Student: The target is adenylate kinase isoenzyme 1 from Danaus. How does the starting minibinder sit on it?

Target: MEDKSCYPCEQEVIQKYPACPLQCMSPKCKAYKEPPIDSSKTPIIWIIGGPGSGKRTQCQKIIAKYGFTHLCTGDVLRAEAATNNSEKSKCVATIMKRGEPFPNDVVLNLLKEAMIAKVAGAKGFLIADYPRQKSQGIAFEKAIASVNHILYLEASAETLKKRVQGKAANSGADEYTLNKRLKTFFEDTDLVLAHYLRKLSRINAEDSVDAVFNEIVKVLDPIVT

Starting design: VRVFDEDLTLEEIEKRLDRMYYYFDDPIFDLADNPGDFTAVDIEMYNFYQRLLRLLKRYRRRQ

Modelled complex:
């Protein structure tokens, strides 16, 4: 059986940029010996929500109340690209600005490095935009730490579309593109949620910002107290 | 359709738009209003995102 540490599209990007240190980190037949972060001491919360779910607003409120260290894959990638002081940074910038896929191991390693760098002062981690897929969640837990809880900001496709369209006058987003984004989000997210059912709280994101936050507080207070 | 040095299918354009939402979703809206707060890489991503949107809209008008 062949070693499948990367998906085909990720392997295509690796082959396209052979001078880049963009390598898969899924060693065949070996589990990581010990996760680098102890989630019994530093809680790890994933927050999942589709376009228009209010995820950013809720993250800001969570950070303000609990002092969690907030990380998302987009910010981690942009920070690496912005340094522009190494071949790795330049490769990341090139791949990002063209909208090309990153190997999952590259994304995971950058996230891991950011978490290790910040864990000593962290009251907890609030991770957004990762995982988007079940395999990413599994890889995170093997390489970094077990997740303590998952907040899913749940709303109907109709509600999400309406909220994004209310903002979309500035983005140029159209209904066709938005429908495709929502379809992809729900399909990928359903698999993640099914795998992590025991750690999941579904939060009704149809409600007002304050009502949603109050429900989040009910979930998070027992975890951090 | 030609983008930079590549010929992209509709499917490829849609996949790149989805990944750019993933990388850059909320800041794209802020960049339109506050361009001085963003790096050169962010600006290049914003310009590419807008180019892809224009190409996608043009393609759908031909439908």
């Amino acid at each position: 059986m062949e070693d499948k540490s990367c998906y085909p599209c990720e392997q295509e990007v690796i082959q396209k940029y052979p001078a880049c240190p963009l390598q898969c980190m899924s060693p065949k037949c070996k589990a990581y010996k010990e996760p680098p972060i102890d989630s019994s001491k530093t809680p790890i919360i994933w927050i999942i929500g589709g376009p228009g779910s209010g995820k950013r607003t809720q993250c800001q409120k969570i950070i303000a109340k609990y002092g969690f260290t907030h990380l998302c894959t987009g910010d981690v990638l942009r920070a690496e690209a912005a340094t522009n002081n190494s071949e790795k940074s330049k490769c990341v910038a090139t791949i990002m600005k063209r909208g090309e896929p990153f190997p999952n191991d590259v994304v995971l390693n950058l996230l891991k490095e950011a978490m290790i760098a910040k864990v000593a002062g962290a009251k907890g981690f609030l991770i957004a935009d990762y995982p988007r897929q079940k395999s990413q969640g599994i890889a995170f837990e093997k390489a970094i730490a077990s997740v303590n809880h998952i907040l899913y900001l749940e709303a109907s496709a109709e509600t999400l579309k309406k909220r994004v369209q209310g903002k979309a006058a500035n983005s140029g987003a159209d209904e066709y593109t938005l429908n495709k984004r929502l379809k992809t989000f729900f399909e990928d997210t359903d698999l993640v949620l099914a795998h992590y059912l025991r750690k999941l709280s579904r939060i009704n994101a149809e409600d007002s910002v304050d009502a949603v936050f109050n429900e989040i507080v009910k979930v998070l207070d027992p975890i951090v107290t | 359709v030609r983008v930079f040095d590549e010929d992209l299918t509709l499917e490829e354009i849609e996949k790149r738009l989805d990944r750019m939402y993933y990388y850059f979703d909320d800041p794209i809206f802020d960049l339109a209003d506050n361009p001085g707060d963003f790096t050169a890489v962010d600006i290049e991503m914003y310009n590419f995102y807008q180019r892809l949107l224009r190409l996608l809209k043009r393609y759908r008008r031909r439908q």

Tutor: Every structure and outcome here is a computational prediction, not a measurement. The binder's first helix lies against the target's Arg132, Arg181 and the loop around Gly99. Its second helix reaches the target's Met96, Lys97 and Tyr176. Each step mutates the template, the best design so far.

Student: The first step changes Asp18 to Ser and Arg19 to Pro, in the first helix. Asp18 pairs with the target's Arg132, and Arg19 lies along its Gly99 loop. Is the target predicted to be held more firmly?

Tutor: No, less firmly, so the template stays. The variant has no reliable placement. Losing a salt bridge and putting proline in a helix could each contribute.

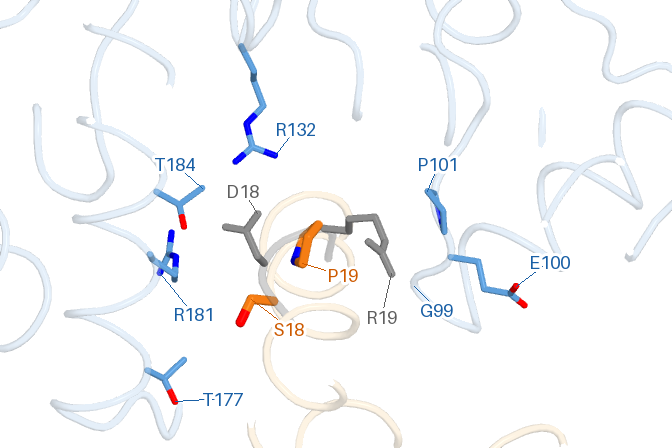
Asp18 to Ser and Arg19 to Pro, overlaid on the earlier pose near the target's Arg132 and Gly99, with old side chains gray, new ones orange and target residues blue. The close-ups each come from a single predicted structure, whose polar contacts are dashed; only those that persist from model to model count as bonds in the text.

Student: Next come Glu14 to Trp and, in the second helix, Leu56 to Phe. Glu14 contacts the target's Tyr176 and Lys180; Leu56 grazes its Thr177. True or false: these favor predicted binding.

Tutor: True, and this becomes the template. Trp14 rests against the target's Lys180 and Arg181, and Phe56 against its Tyr176. The rings probably cover that helix better, though their shares can't be separated.

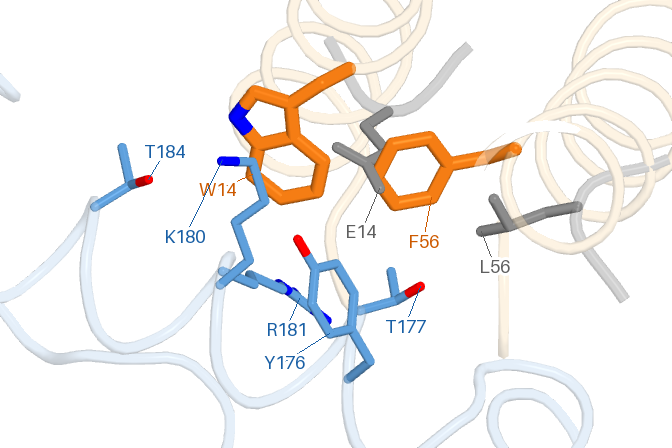
Glu14 to Trp and Leu56 to Phe by the target's Tyr176, Lys180 and Arg181.

Student: The first helix's Tyr21 touches the target's Thr177 and Arg181. Does Tyr21 to Trp help or hurt predicted binding?

Tutor: It helps, and joins the template. The partners are unchanged, so perhaps the larger ring covers them more fully.

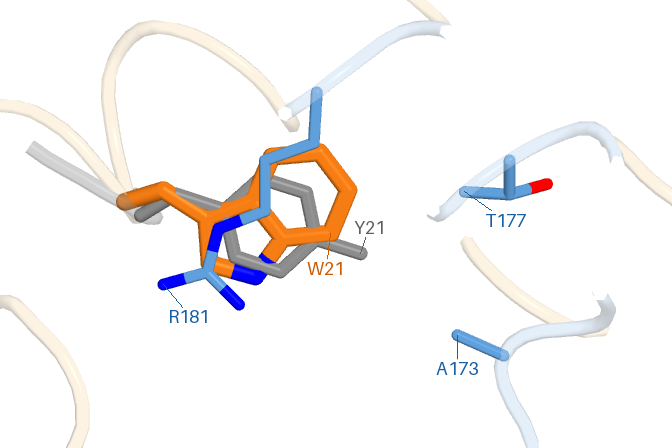
Tyr21 to Trp by the target's Thr177 and Arg181.

Student: Trp14 lies on the target's Lys180 and Arg181, and the binder's Arg16 hydrogen-bonds to the target's Arg98 backbone. Do Trp14 to Glu and Arg16 to Lys give a firmer predicted hold?

Tutor: No, a far weaker one, with no trustworthy pose. Either mutation could be responsible.

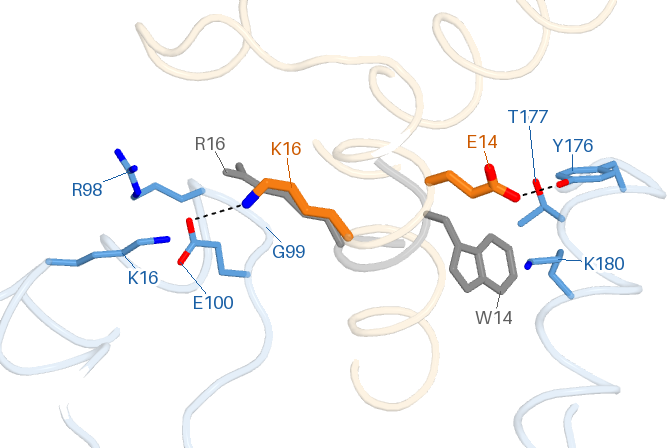
Trp14 to Glu and Arg16 to Lys near the target's Lys180 and Arg98.

Student: Take Arg19 to Ala with Trp21 to Gln. Arg19 touches the target's Pro101, and Trp21 its Thr177 and Arg181. True or false: predicted binding improves.

Tutor: False; it is about the same, so the template stays. Ala19 still meets Pro101, and Gln21 hydrogen-bonds to Arg181, perhaps making up for the ring.

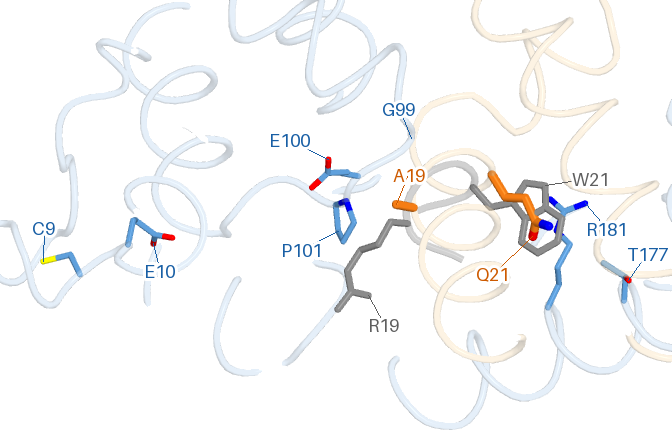
Arg19 to Ala and Trp21 to Gln by the target's Pro101 and Arg181.

Student: Phe29, in the first helix, brushes the target's Ala169 and Ser171, while Arg62 has no lasting contact. Do Phe29 to Glu and Arg62 to Ala help or hurt?

Tutor: They help predicted binding, and both enter the template. Glu29 forms salt bridges with the target's Arg56 and Lys167, and the binder's Tyr49 gains hydrogen bonds to the target's Ala169 and Asn170. Ala62 stays clear, so charge pairing is the likely reason, though it isn't isolated.

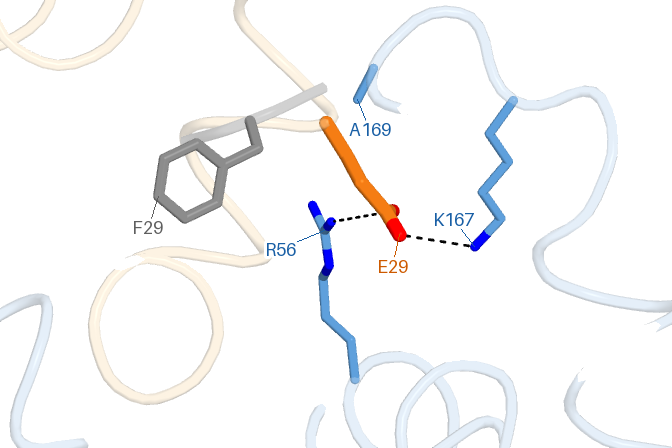
Phe29 to Glu by the target's Arg56 and Lys167.

Student: Val1 has no regular partner, and Trp14 covers the target's Lys180 and Arg181. Is the modelled grip firmer with Val1 to Met and Trp14 to Glu?

Tutor: No, far weaker, and the pose is uncertain. With position 1 off the interface, suspicion falls on losing the tryptophan.

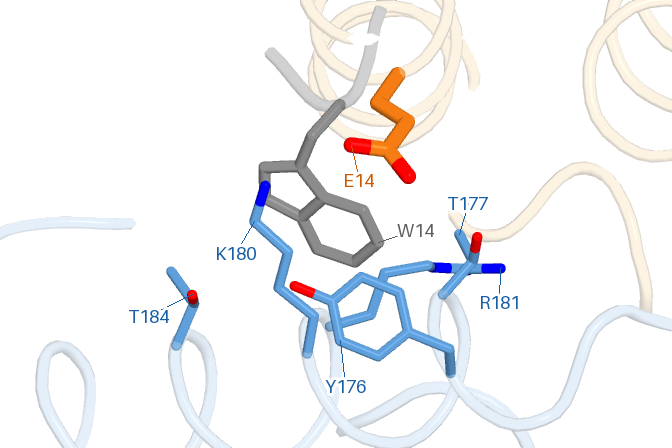
Trp14 to Glu near the target's Lys180 and Arg181.

Student: In the first helix, Tyr22 hydrogen-bonds to the backbone of the target's Asp129 and Arg132, and Ile28 skims its Ala169. True or false: Tyr22 to Arg with Ile28 to Trp favors binding.

Tutor: False; predicted binding is far worse. Arg22 sits against the target's Arg132, suggesting repulsion, and those hydrogen bonds vanish. Trp28 finds no stable partner and may share the blame.

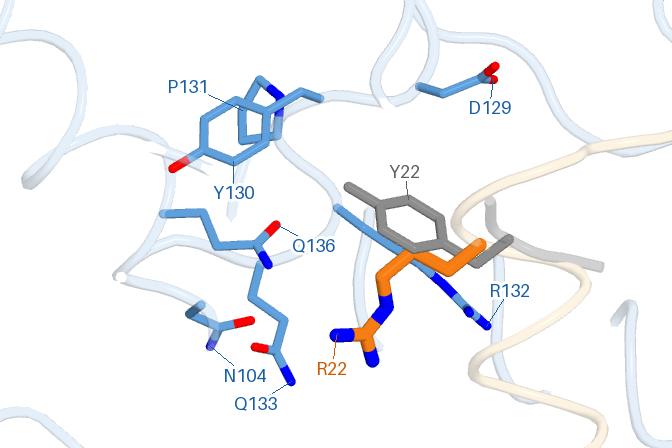
Tyr22 to Arg by the target's Asp129 and Arg132.

Student: Trp21 rests on the target's Thr177 and Arg181. Does Trp21 to Glu help or hurt?

Tutor: It hurts predicted binding greatly, despite a new salt bridge to Arg181. The Thr177 contact goes, as do the hydrogen bonds from the binder's Tyr49. Since glutamine was tolerated, albeit with another mutation, charge may be the trouble, perhaps through crowding the binder's Asp18 and Asp25.

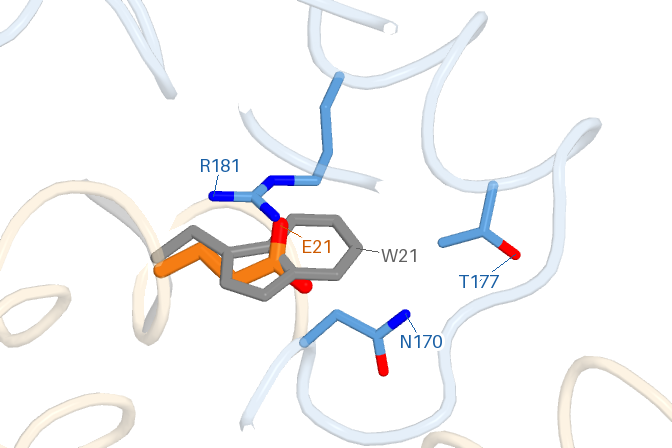
Trp21 to Glu by the target's Thr177 and Arg181.

Student: Asp25, a helical turn along, forms a salt bridge with the target's Arg181. Does Asp25 to Gln tighten predicted binding?

Tutor: No, it loosens it greatly. Gln25 hydrogen-bonds to Arg181, but this spot apparently needs the charge or aspartate's shorter reach.

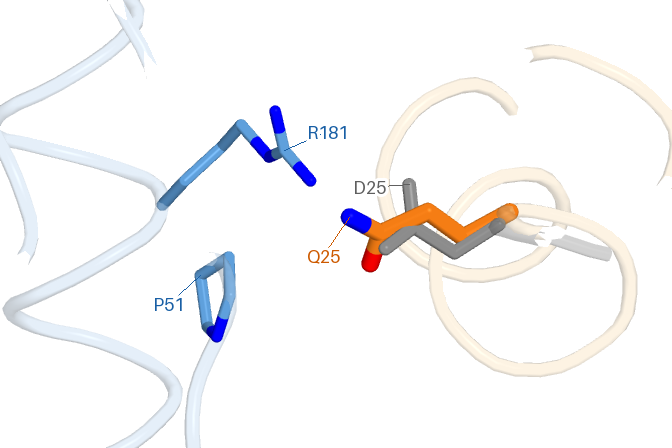
Asp25 to Gln by the target's Arg181.

Student: Trp21 touches the target's Thr177 and Arg181, and the second helix's Leu53 its Gly172 and Ala173. True or false: Trp21 to Glu with Leu53 to Arg favors binding.

Tutor: False; the prediction is far worse, with no dependable pose. Glu21 is damaging alone, so Arg53 can't be judged.

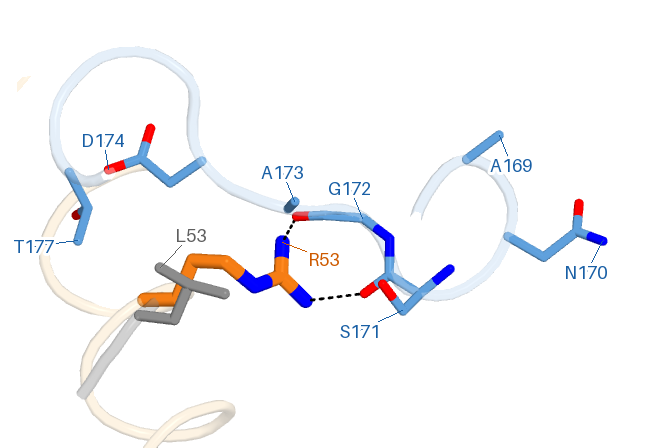
Leu53 to Arg near the target's Gly172 and Ala173.

Student: Both tryptophans lean on the target's Arg181. Do Trp14 to Glu and Trp21 to Glu together help or hurt?

Tutor: They hurt predicted binding badly, leaving the placement unresolved. That positive patch seems not to welcome acids just anywhere.

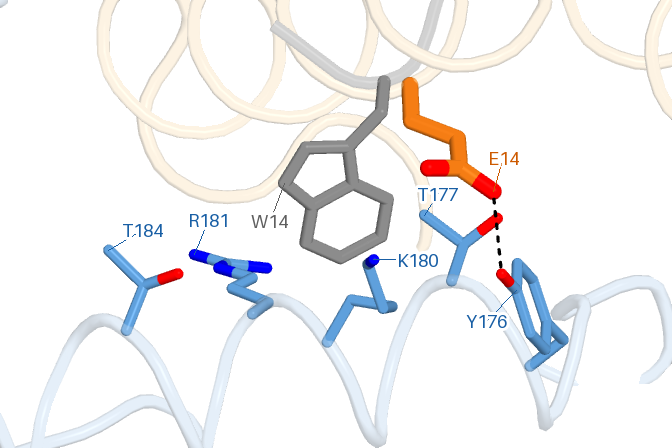
Trp14 to Glu near the target's Lys180 and Arg181.

Student: Thr39, in a loop, only grazes the target's Ala82. Does Thr39 to Ser give a firmer predicted hold?

Tutor: No, about as firm, and the template stays. Ser39 has no persistent contact, suggesting little was at stake.

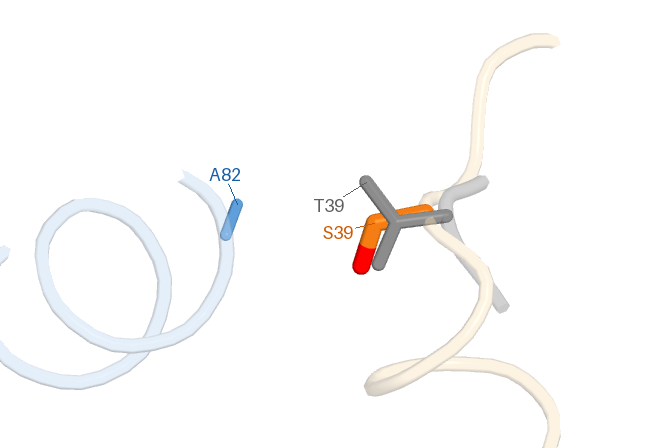
Thr39 to Ser near the target's Ala82.

Student: The loop's Phe38 brushes the target's Arg78. Arg60, in the second helix, pairs with its Asp174 and touches its Tyr176. True or false: Phe38 to Leu with Arg60 to Tyr favors binding.

Tutor: False; predicted binding is essentially unchanged, as is the template. Leu38 remains marginal, while Tyr60 hydrogen-bonds to Asp174 and keeps Tyr176. The binder's Lys57 gains a salt bridge to Asp174, possibly compensating.

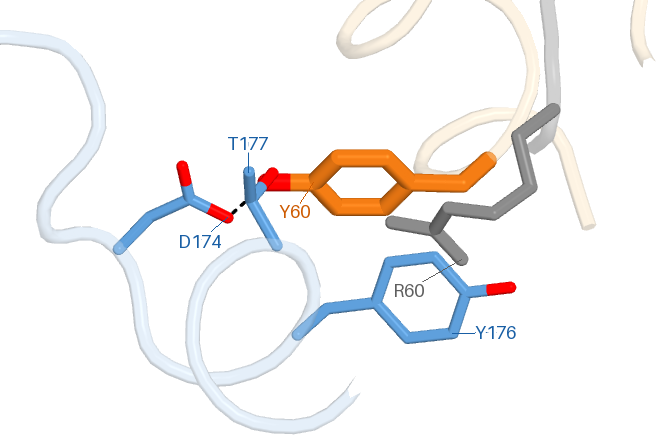
Arg60 to Tyr by the target's Asp174 and Tyr176.

Student: Arg19 lies along the target's Gly99 loop, and Tyr22 against its Asp129 and Arg132. Do Arg19 to Met and Tyr22 to Trp help or hurt?

Tutor: Neither, by prediction, so they aren't kept. Met19 still follows the loop. Trp22 keeps the Asp129 hydrogen bond and adds the target's Pro131 and Phe185, so either ring seems to fit.

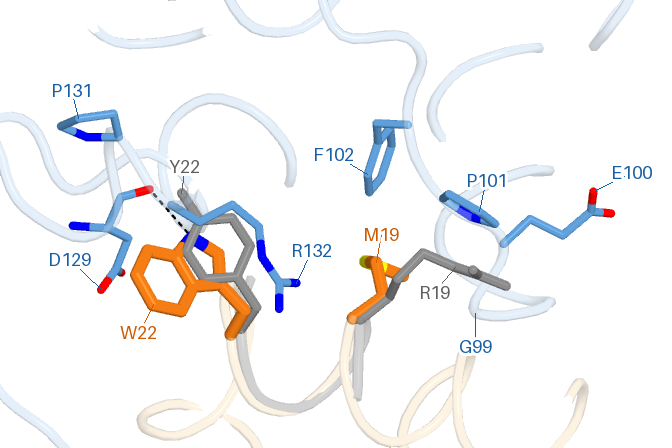
Arg19 to Met and Tyr22 to Trp by the target's Gly99, Asp129 and Arg132.

Student: Asp18 pairs with the target's Arg132, and the first helix's Ala32 nestles against its Ala168 and Ala169. Do Asp18 to Arg and Ala32 to Lys strengthen predicted binding?

Tutor: No, they weaken it sharply, and no credible pose emerges. Arg18 would face a like charge, and Lys32 may be too bulky.

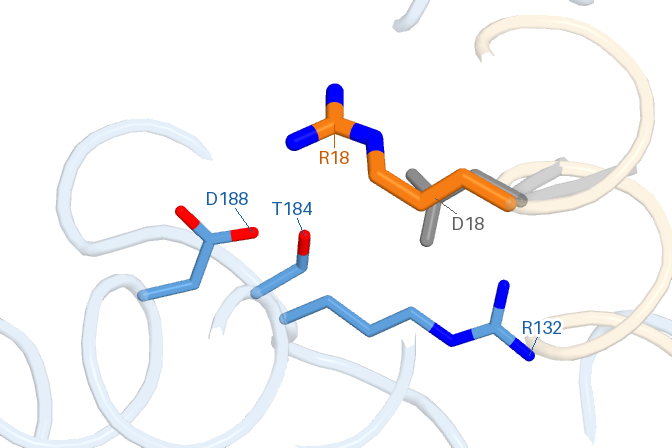
Asp18 to Arg near the target's Arg132.

Student: In the second helix, Val41 touches the target's Ala93, Met96 and Lys97, and Arg60 its Asp174 and Tyr176. True or false: Val41 to Thr with Arg60 to Ser favors binding.

Tutor: False; predicted binding is worse. Thr41 keeps those neighbors but adds polarity to a greasy contact, while Ser60 keeps Tyr176 and loses Asp174. Either could matter.

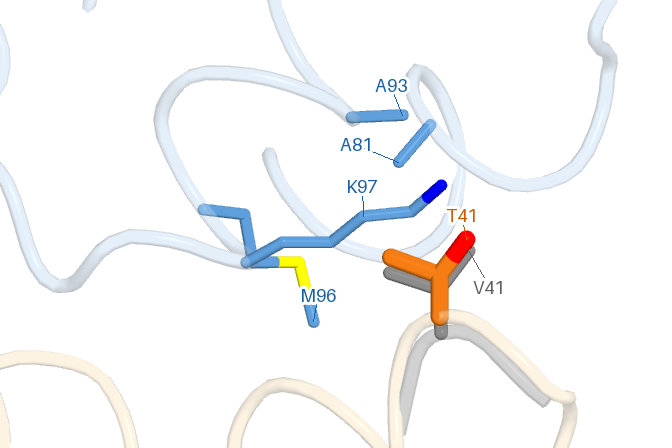
Val41 to Thr by the target's Ala93, Met96 and Lys97.

Student: Which design is best overall?

Tutor: The template carrying Glu14 to Trp, Tyr21 to Trp, Phe29 to Glu, Leu56 to Phe and Arg62 to Ala. It is predicted to bind far better than the start, with a confidently modelled interface.

Final design: VRVFDEDLTLEEIWKRLDRMWYYFDDPIEDLADNPGDFTAVDIEMYNFYQRLLRLFKRYRRAQ

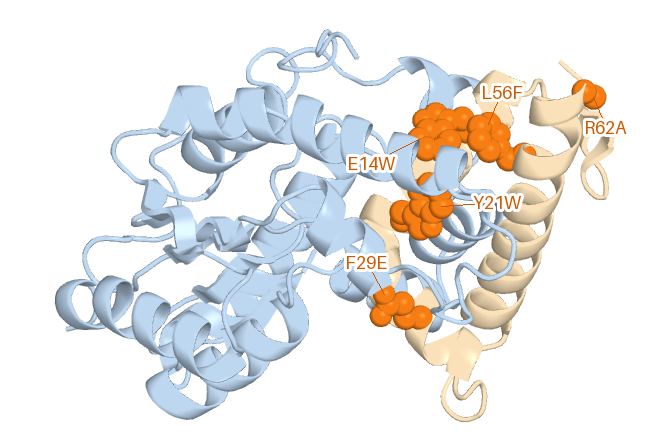
The final complex, with the target pale blue, the binder pale orange and side chains that differ from the start as orange spheres.

Student: So what does this target want from a binder?

Tutor: The predictions favor aromatic rings at binder positions 14, 21 and 56, covering the target's helix from Tyr176 to Arg181, and another at 22 beside its Asp129 and Arg132. They favor precisely placed acids: Asp18 facing the target's Arg132, Asp25 its Arg181, and Glu29 its Arg56 and Lys167. Position 60 seems to need a side chain that reaches the target's Asp174, while 19, 38 and 39 look more forgiving.

They disfavor glutamate at 21 and probably 14, glutamine at 25, and probably arginine at 18 or 22 and proline at 19. Only the mutations at 21, 25 and 39 appear alone, so the other preferences are less certain.